Q: What is the target?

A: A DSBA oxidoreductase from Streptomyces. The sequence may cover just one domain.

Q: Here is the target: MSDSSPASDTPVLDVWCELQCPDCRTALEDLRALRARYGDRLEVRLRHFPLEKHKHSFAAAQAAEEAAAQGRLWPYAEAVLARVEELDRRGEPVLVEVARELGLDADEFDTALIDGRHILIVDADQAEGRAIGVTGTPTYVIGGERLDGGRSQEGLRERIEEIVDRLLQGGSS
And the starting 83-residue minibinder: NKKLSKEEQRSLALRIFNIFMQLRIRKGIELTEEHIEILRKLNRILAEEGIDKGIEEIEKSKKEYPQYKEKFDVDLEVIREFQ

Backbone model:
Amino acid sequence: MSDSSPASDTPVLDVWCELQCPDCRTALEDLRALRARYGDRLEVRLRHFPLEKHKHSFAAAQAAEEAAAQGRLWPYAEAVLARVEELDRRGEPVLVEVARELGLDADEFDTALIDGRHILIVDADQAEGRAIGVTGTPTYVIGGERLDGGRSQEGLRERIEEIVDRLLQGGSS
Amino acid sequence: NKKLSKEEQRSLALRIFNIFMQLRIRKGIELTEEHIEILRKLNRILAEEGIDKGIEEIEKSKKEYPQYKEKFDVDLEVIREFQ
């Protein structure tokens, strides 16, 4: 069969998260599983949505962007969420400690936070999230559908998989 | 009232700056690039020169950028708690 359709677009899963939200810890576990299952057939993007109620969420988002710049976004975000109670108590020093423990350039992390290097990216993600109706984290967007995971994530990965599978078969249905 | 080490000063600056950013998030403000550059400069001054110089920079920025005066007035109210 000749493929006269446009080249297949890789499905994109956007997830609005913030790194002091315990529910986002579960979200990142699911995202790890989804990344493992689909490989490069699914693009997974972490979108920042710092919540005002979490005192360190904006700094944590900037730190995650610095980790992304150093090629280690997912291990960094997972490690920060694993220490969310410590981050809440101790604040920004935890962000640099996590970077050091992962072998990242911790001095560059300190510099990036002081310089406000990633403010624009974090602000843009939050503004985009507000524009599409995100009010809490985690919130997933895939195939034009928004899925709210902030209260319960039961069955949510399976639903995301159903959507992804449909999108990957979209030209054949 | 001992002087802060450089490390302590940088850590305090990050805490103060994060509060400034959280206040803007609370108001749902989308920042302009101009506003972001002012905030970047302020953060560096706080980290490298300390709170008193940070206050001076906020006061200067209020005069130079009156369109952001309300936001800087809130910042001043907050930062004075750390003096």
Where do they meet?

A: On a largely helical target surface, where Phe58, Ile114, Ile119 and Leu120 lie among acidic residues such as Glu92, Asp115 and Asp123. The binder presents its first two helices. Every structure here, and every gain, loss or tie, is computed rather than measured. Each step mutates the best binder so far, called the template.

Q: With leucine in place of Phe17 and methionine in place of Gln22, is the binder predicted to retain less affinity?

A: No, it holds more, and becomes the template. Both sit in the first helix. Leu17 only grazes the target's Ile119, where phenylalanine packed. Met22 trades glutamine's hydrogen bonds for packing against the target's Pro50, Leu51 and Glu52. Nonpolar contact may suit that loop, but neither mutation is isolated.

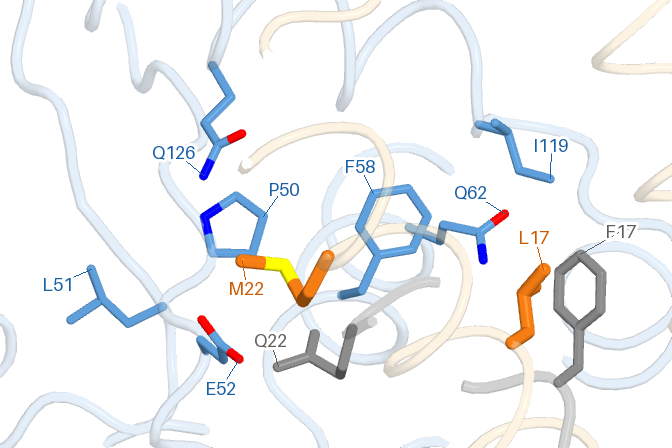
Leu17 and Met22 near the target's Pro50, Leu51, Glu52 and Ile119, with old side chains gray, new ones orange and target residues blue. Throughout, dashed lines are the polar contacts of just the one model drawn; the discussion ignores those that don't recur across predictions.

Q: Is tyrosine in place of both Leu14 and Leu31 a predicted upgrade or downgrade?

A: A large downgrade. Tyr14 keeps leucine's contacts with the target's Glu92, Leu113 and Ile114, adding Val96 and a hydrogen bond to Asp110. Tyr31, in the binder's loop, loses a faint touch on the target's Asp123. The rings may be too bulky despite the added contacts.

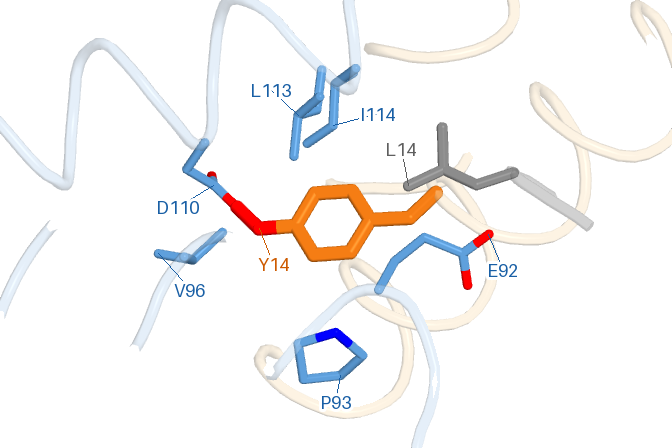
Tyrosine in place of Leu14, with the target's Glu92, Val96, Asp110, Leu113 and Ile114.

Q: Would isoleucine in place of Leu14, with alanine in place of Lys69, be expected to mature affinity?

A: No, affinity stays about flat, and the template stands. Isoleucine, the same size as leucine, meets the same target residues. Position 69, in the fourth helix, makes no lasting target contact either way.

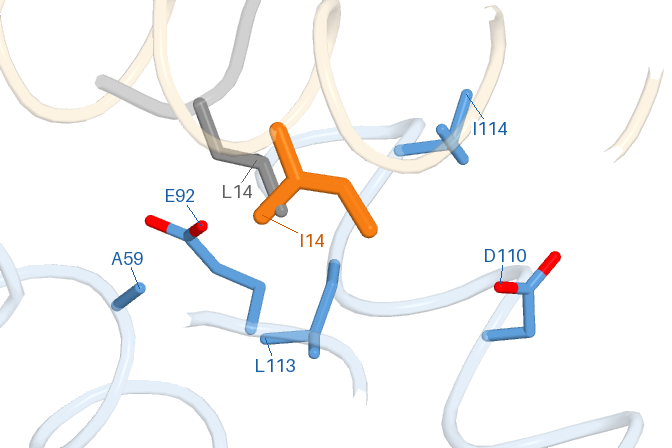
Isoleucine in place of Leu14, with the target's Glu92, Leu113 and Ile114.

Q: With threonine in place of Arg15 and glutamine in place of Met21, is the modelled complex more or less stable?

A: Much less stable. Thr15 gives up arginine's like-charge contact with the target's Lys55 and only brushes Glu92. Gln21 keeps methionine's packing on the target's Phe58 and Ile119 and adds a hydrogen bond to Gln62. These contacts do not explain the loss.

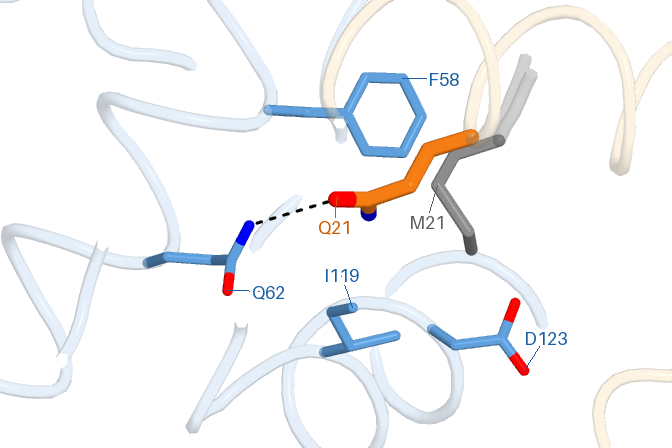
Glutamine in place of Met21, with the target's Phe58, Gln62 and Ile119.

Q: Does tryptophan in place of Leu31, with tyrosine in place of Arg40, leave less predicted affinity?

A: Yes, far less, and no reliable pose emerges. In the template, the second helix's Arg40 hydrogen-bonds to the backbone of the target's Gly116 and Arg117. Tyrosine probably cannot copy that, though a bulky Trp31 could also be responsible.

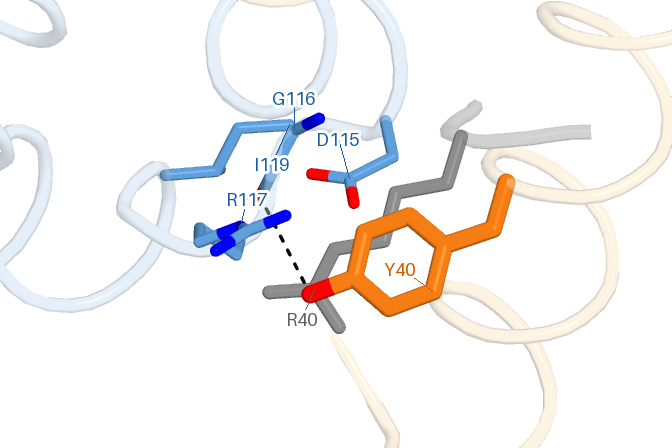
Tyrosine in place of Arg40, with the target's Asp115, Gly116 and Arg117.

Q: Do the predictions make lysine in place of Leu31, with alanine in place of Ile36, an upgrade or a downgrade?

A: A steep downgrade. Lys31 gains a salt bridge to the target's Asp123, but Ala36 reaches only Leu120, where isoleucine also covered Ile119. The binder's Arg44 loses its bridge to the target's Asp115 too. An exposed charge pair may be poor compensation for hydrophobic packing.

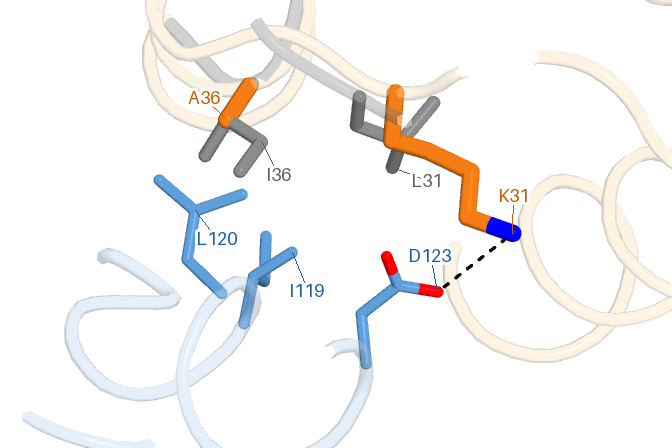
Lys31 and Ala36 with the target's Ile119, Leu120 and Asp123.

Q: Is isoleucine in place of Leu14, with leucine in place of Lys71, predicted to mature affinity?

A: Yes, and this becomes the template. Ile14 keeps the same partners, and position 71, in the fourth helix, stays off the interface. The binder's Arg15 leaves the target's Lys55 for a salt bridge with Glu92, exchanging repulsion for attraction. Since Ile14 gave no gain alongside Ala69, Leu71 may help indirectly.

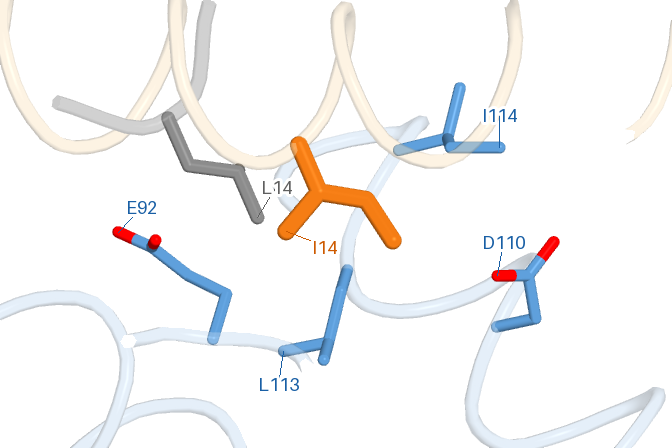
Isoleucine in place of Leu14, beside the target's Glu92, Asp110, Leu113 and Ile114.

Q: With threonine in place of Arg15, aspartate in place of Asn18 and glutamate in place of Arg26, is the computed complex more or less stable?

A: Less stable. Thr15 loses the bridge to the target's Glu92. Asp18 still bonds to target backbone but drops asparagine's hydrogen bond to Glu92. Glu26 puts negative charge beside the target's Glu52, where arginine packed. Added acidity plausibly clashes with this acidic surface.

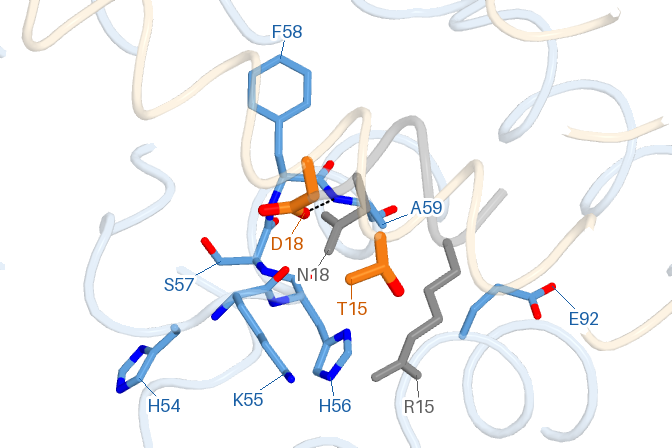
Thr15 and Asp18 with the target's Lys55, His56, Phe58, Ala59 and Glu92.

Q: Should asparagine in place of Met22, with glutamate in place of Arg40, leave less affinity in the model?

A: Yes, much less, with no trustworthy pose. Met22 had packed against the target's Glu52 and Phe58, which shorter asparagine may struggle to reach. Glu40 cannot donate arginine's hydrogen bonds and might repel the target's Asp115.

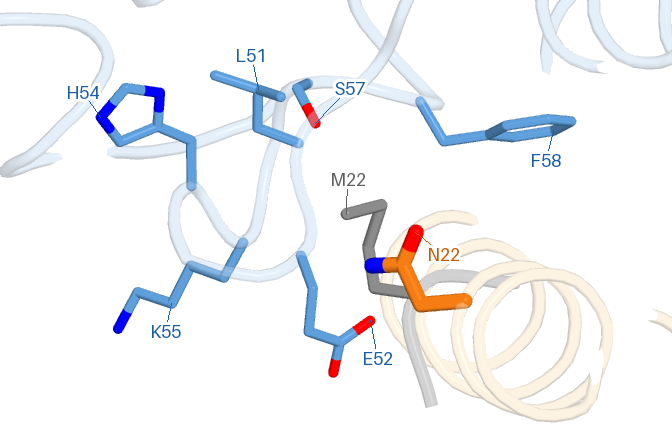
Asparagine in place of Met22, with the target's Glu52, Lys55 and Phe58.

Q: Is the combination of isoleucine in place of Ser11, threonine in place of Arg15 and glutamine in place of Met21 a predicted upgrade or downgrade?

A: A large upgrade, and the new template. Ile11 packs against the target's Pro93, which serine hardly reached. Thr15 replaces the salt bridge to the target's Glu92 with a hydrogen bond, and Gln21 stays on Phe58 and Ile119. Thr15 and Gln21 fared badly together before, so Ile11's nonpolar contact may be decisive, but the template has also changed since then.

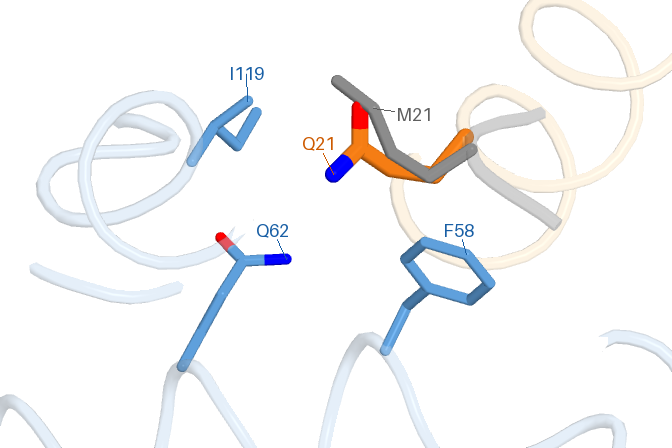
Glutamine in place of Met21, beside the target's Phe58, Gln62 and Ile119.

Q: Would serine in place of Glu7, with glutamate in place of Arg24, be expected to mature affinity?

A: No, it erodes affinity sharply, and the pose becomes uncertain. Glu7 scarcely met the target's Arg100, whereas Arg24 formed a salt bridge with its Asp123. Reversing that charge is the likelier cause.

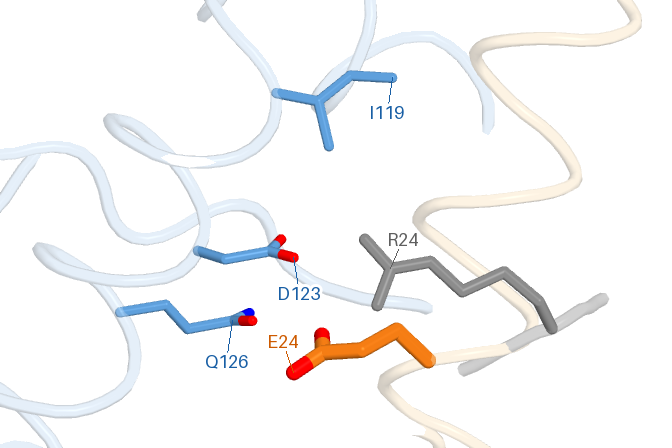
Glutamate in place of Arg24, laid onto the template's pose, with the target's Ile119, Asp123 and Gln126.

Q: With phenylalanine in place of Arg10 and threonine in place of Arg40, is the predicted complex more or less stable?

A: Far less stable. Phe10 extends arginine's contact with the target's Ile114 to Asp110 and Leu113, but the binder's Ile14 loses Ile114. Thr40 still touches the target's Asp115. Crowding may contribute, as may removing two positive charges near target acids.

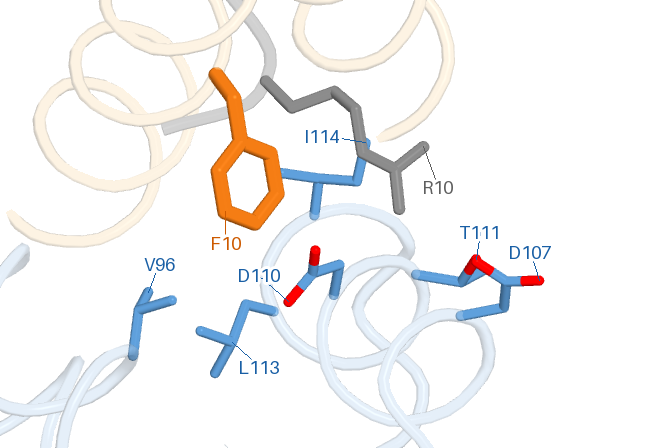
Phenylalanine in place of Arg10, with the target's Asp110, Leu113 and Ile114.

Q: Does arginine in place of Asn18, with aspartate in place of Glu33, leave less computed affinity?

A: Yes, far less, and the binder docks differently. Asn18 had hydrogen-bonded to the target's Glu92 and the backbone of Lys55 and Ala59. Arg18 instead pairs with the target's Asp123, while shorter Asp33 loses Leu120. Arginine may be too long for asparagine's niche.

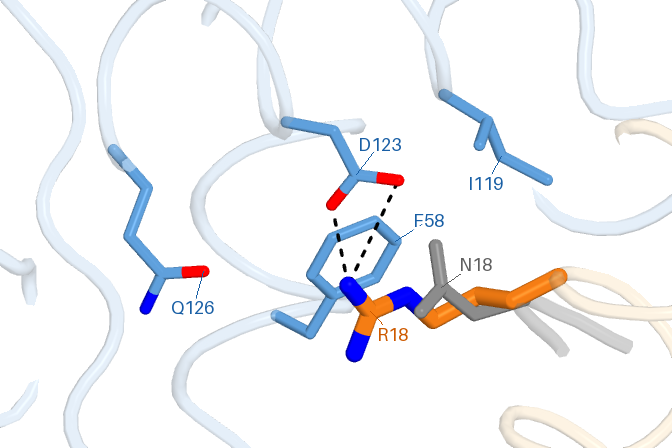
Arginine in place of Asn18, the old binder laid onto the new pose, with the target's Phe58, Ile119 and Asp123.

Q: Is phenylalanine in place of Ala13, with glutamine in place of Leu17, a modelled upgrade or downgrade?

A: A large downgrade. Phe13 reaches the target's Ile114, which alanine did not, and Gln17 keeps Ile119 while adding Phe58 and a hydrogen bond to Gln62. But the pose shifts, pulling the binder's Ile11 and Ile14 off the target's Pro93, Leu113 and Ile114. The new contacts apparently displace better ones.

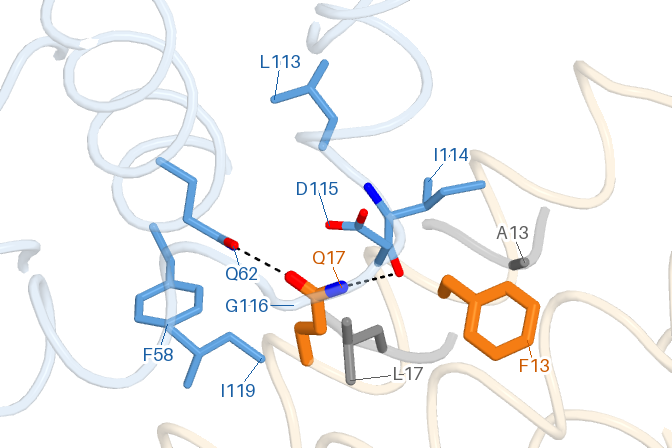
Phe13 and Gln17, the old binder laid onto the new pose, with the target's Phe58, Gln62, Ile114 and Ile119.

Q: Is valine in place of Ile11, with methionine in place of Glu33, predicted to mature affinity?

A: No, it erodes affinity badly. Val11 still meets the target's Pro93, and Met33 its Leu120. Smaller valine may cover proline less well, but the unchanged partners leave the drop unexplained.

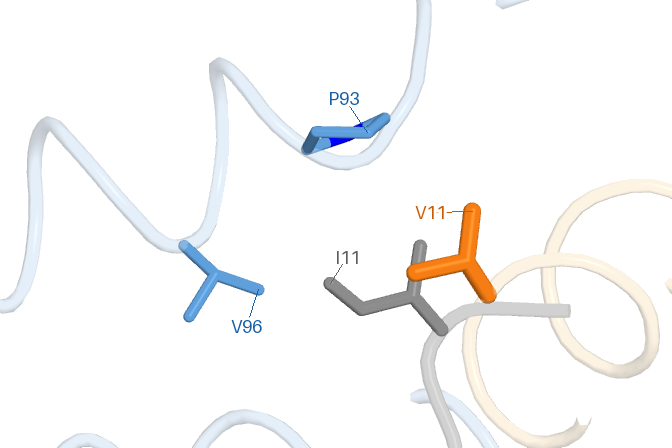
Valine in place of Ile11, with the target's Pro93 and Val96.

Q: With tyrosine in place of Leu17 and aspartate in place of Asn18, is the modelled complex more or less stable?

A: Less stable. Tyr17 leaves the target's Ile119 for Gly116. Asp18 keeps only the backbone bond to the target's Ala59, probably because it lacks asparagine's amide to donate a hydrogen bond to Glu92.

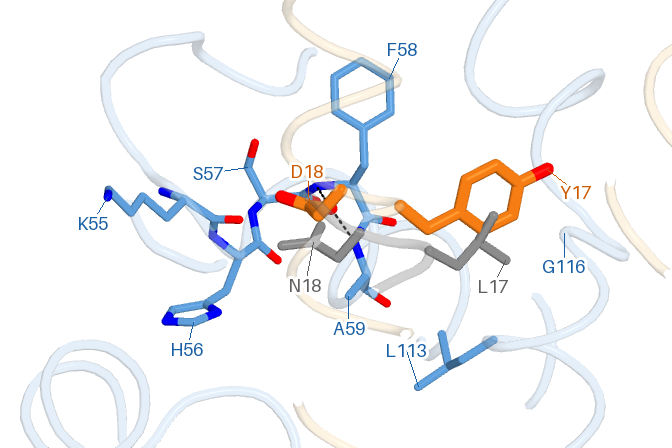
Tyr17 and Asp18 with the target's Lys55, Ala59 and Gly116.

Q: Does isoleucine in place of Leu17, with glutamine in place of Glu33, leave less predicted affinity?

A: No, about the same, so the template stays. Ile17 swaps the target's Ile119 for Ile114, another hydrophobic partner, and Gln33 keeps Leu120. Similar size may explain the tolerance.

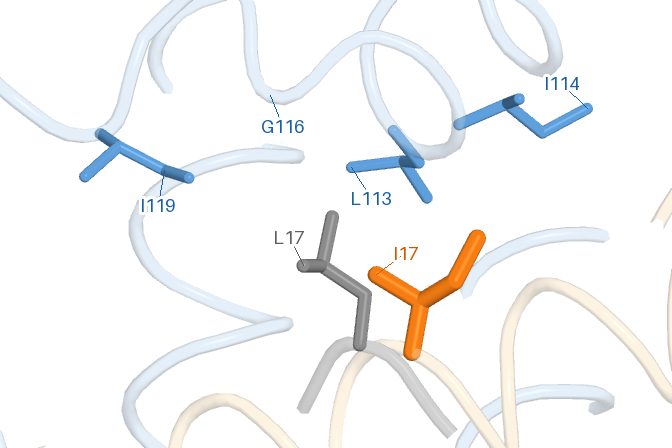
Isoleucine in place of Leu17, with the target's Ile114 and Ile119.

Q: Are aspartate in place of Glu7, leucine in place of Ile14 and tyrosine in place of Ile79 together a predicted upgrade or downgrade?

A: A large downgrade. Asp7 loses a faint contact with the target's Arg100, and position 79 remains off the interface. Leu14 loses the target's Ile114, and the binder's Asn18 its bond to Glu92. Leucine served comparably earlier, so Tyr79 might instead be disturbing the fold.

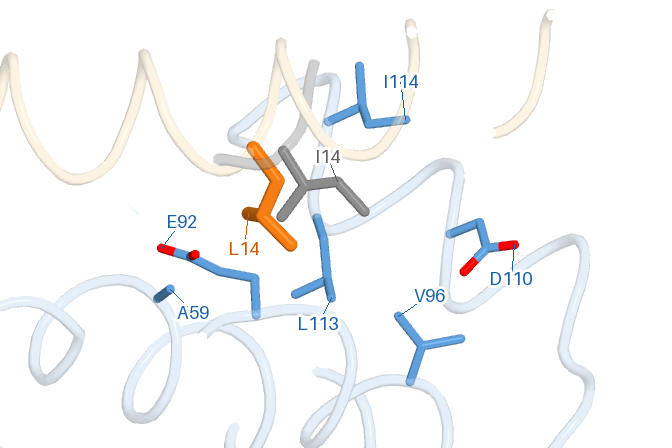
Leucine in place of Ile14, with the target's Glu92, Leu113 and Ile114.

Q: Which design comes out best?

A: The template carrying Ile11, Ile14, Thr15, Leu17, Gln21, Met22 and Leu71. It is predicted to bind far better than the start, with a confidently modelled interface.

Its sequence: NKKLSKEEQRILAITILNIFQMLRIRKGIELTEEHIEILRKLNRILAEEGIDKGIEEIEKSKKEYPQYKELFDVDLEVIREFQ

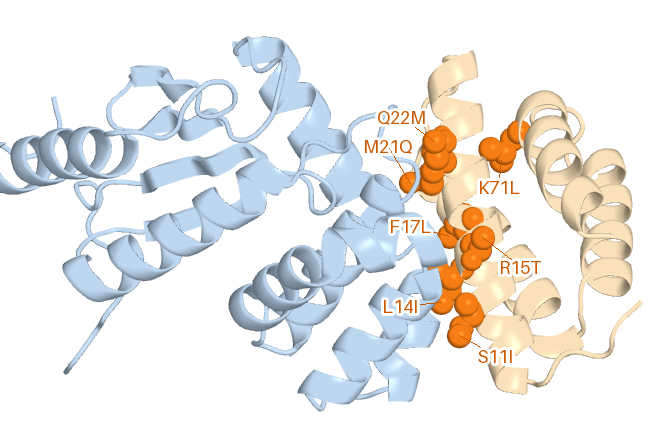
The final complex, target pale blue and binder pale orange, with side chains that differ from the start as orange spheres.

Q: What does this target want from a binder?

A: Mutations came in groups, so single preferences are inferences. The predictions favor medium aliphatic side chains at binder positions 11, 14, 17 and 36, covering the target's Pro93, Leu113, Ile114, Ile119 and Leu120. They favor Gln21 and Met22 against the target's Phe58, with Thr15 and especially Asn18 hydrogen-bonding to its Glu92, though Thr15 and Gln21 succeed only alongside Ile11. Arginines at 24, 40 and 44 suit the target's Asp123 and Asp115.

They disfavor aromatic rings at binder positions 10, 13, 14, 17, 31 and 40, new acids at 18, 24, 26 and 40, and shrinking Ile11 or Ile36. Extra contacts seem worth little when they disturb the existing packing.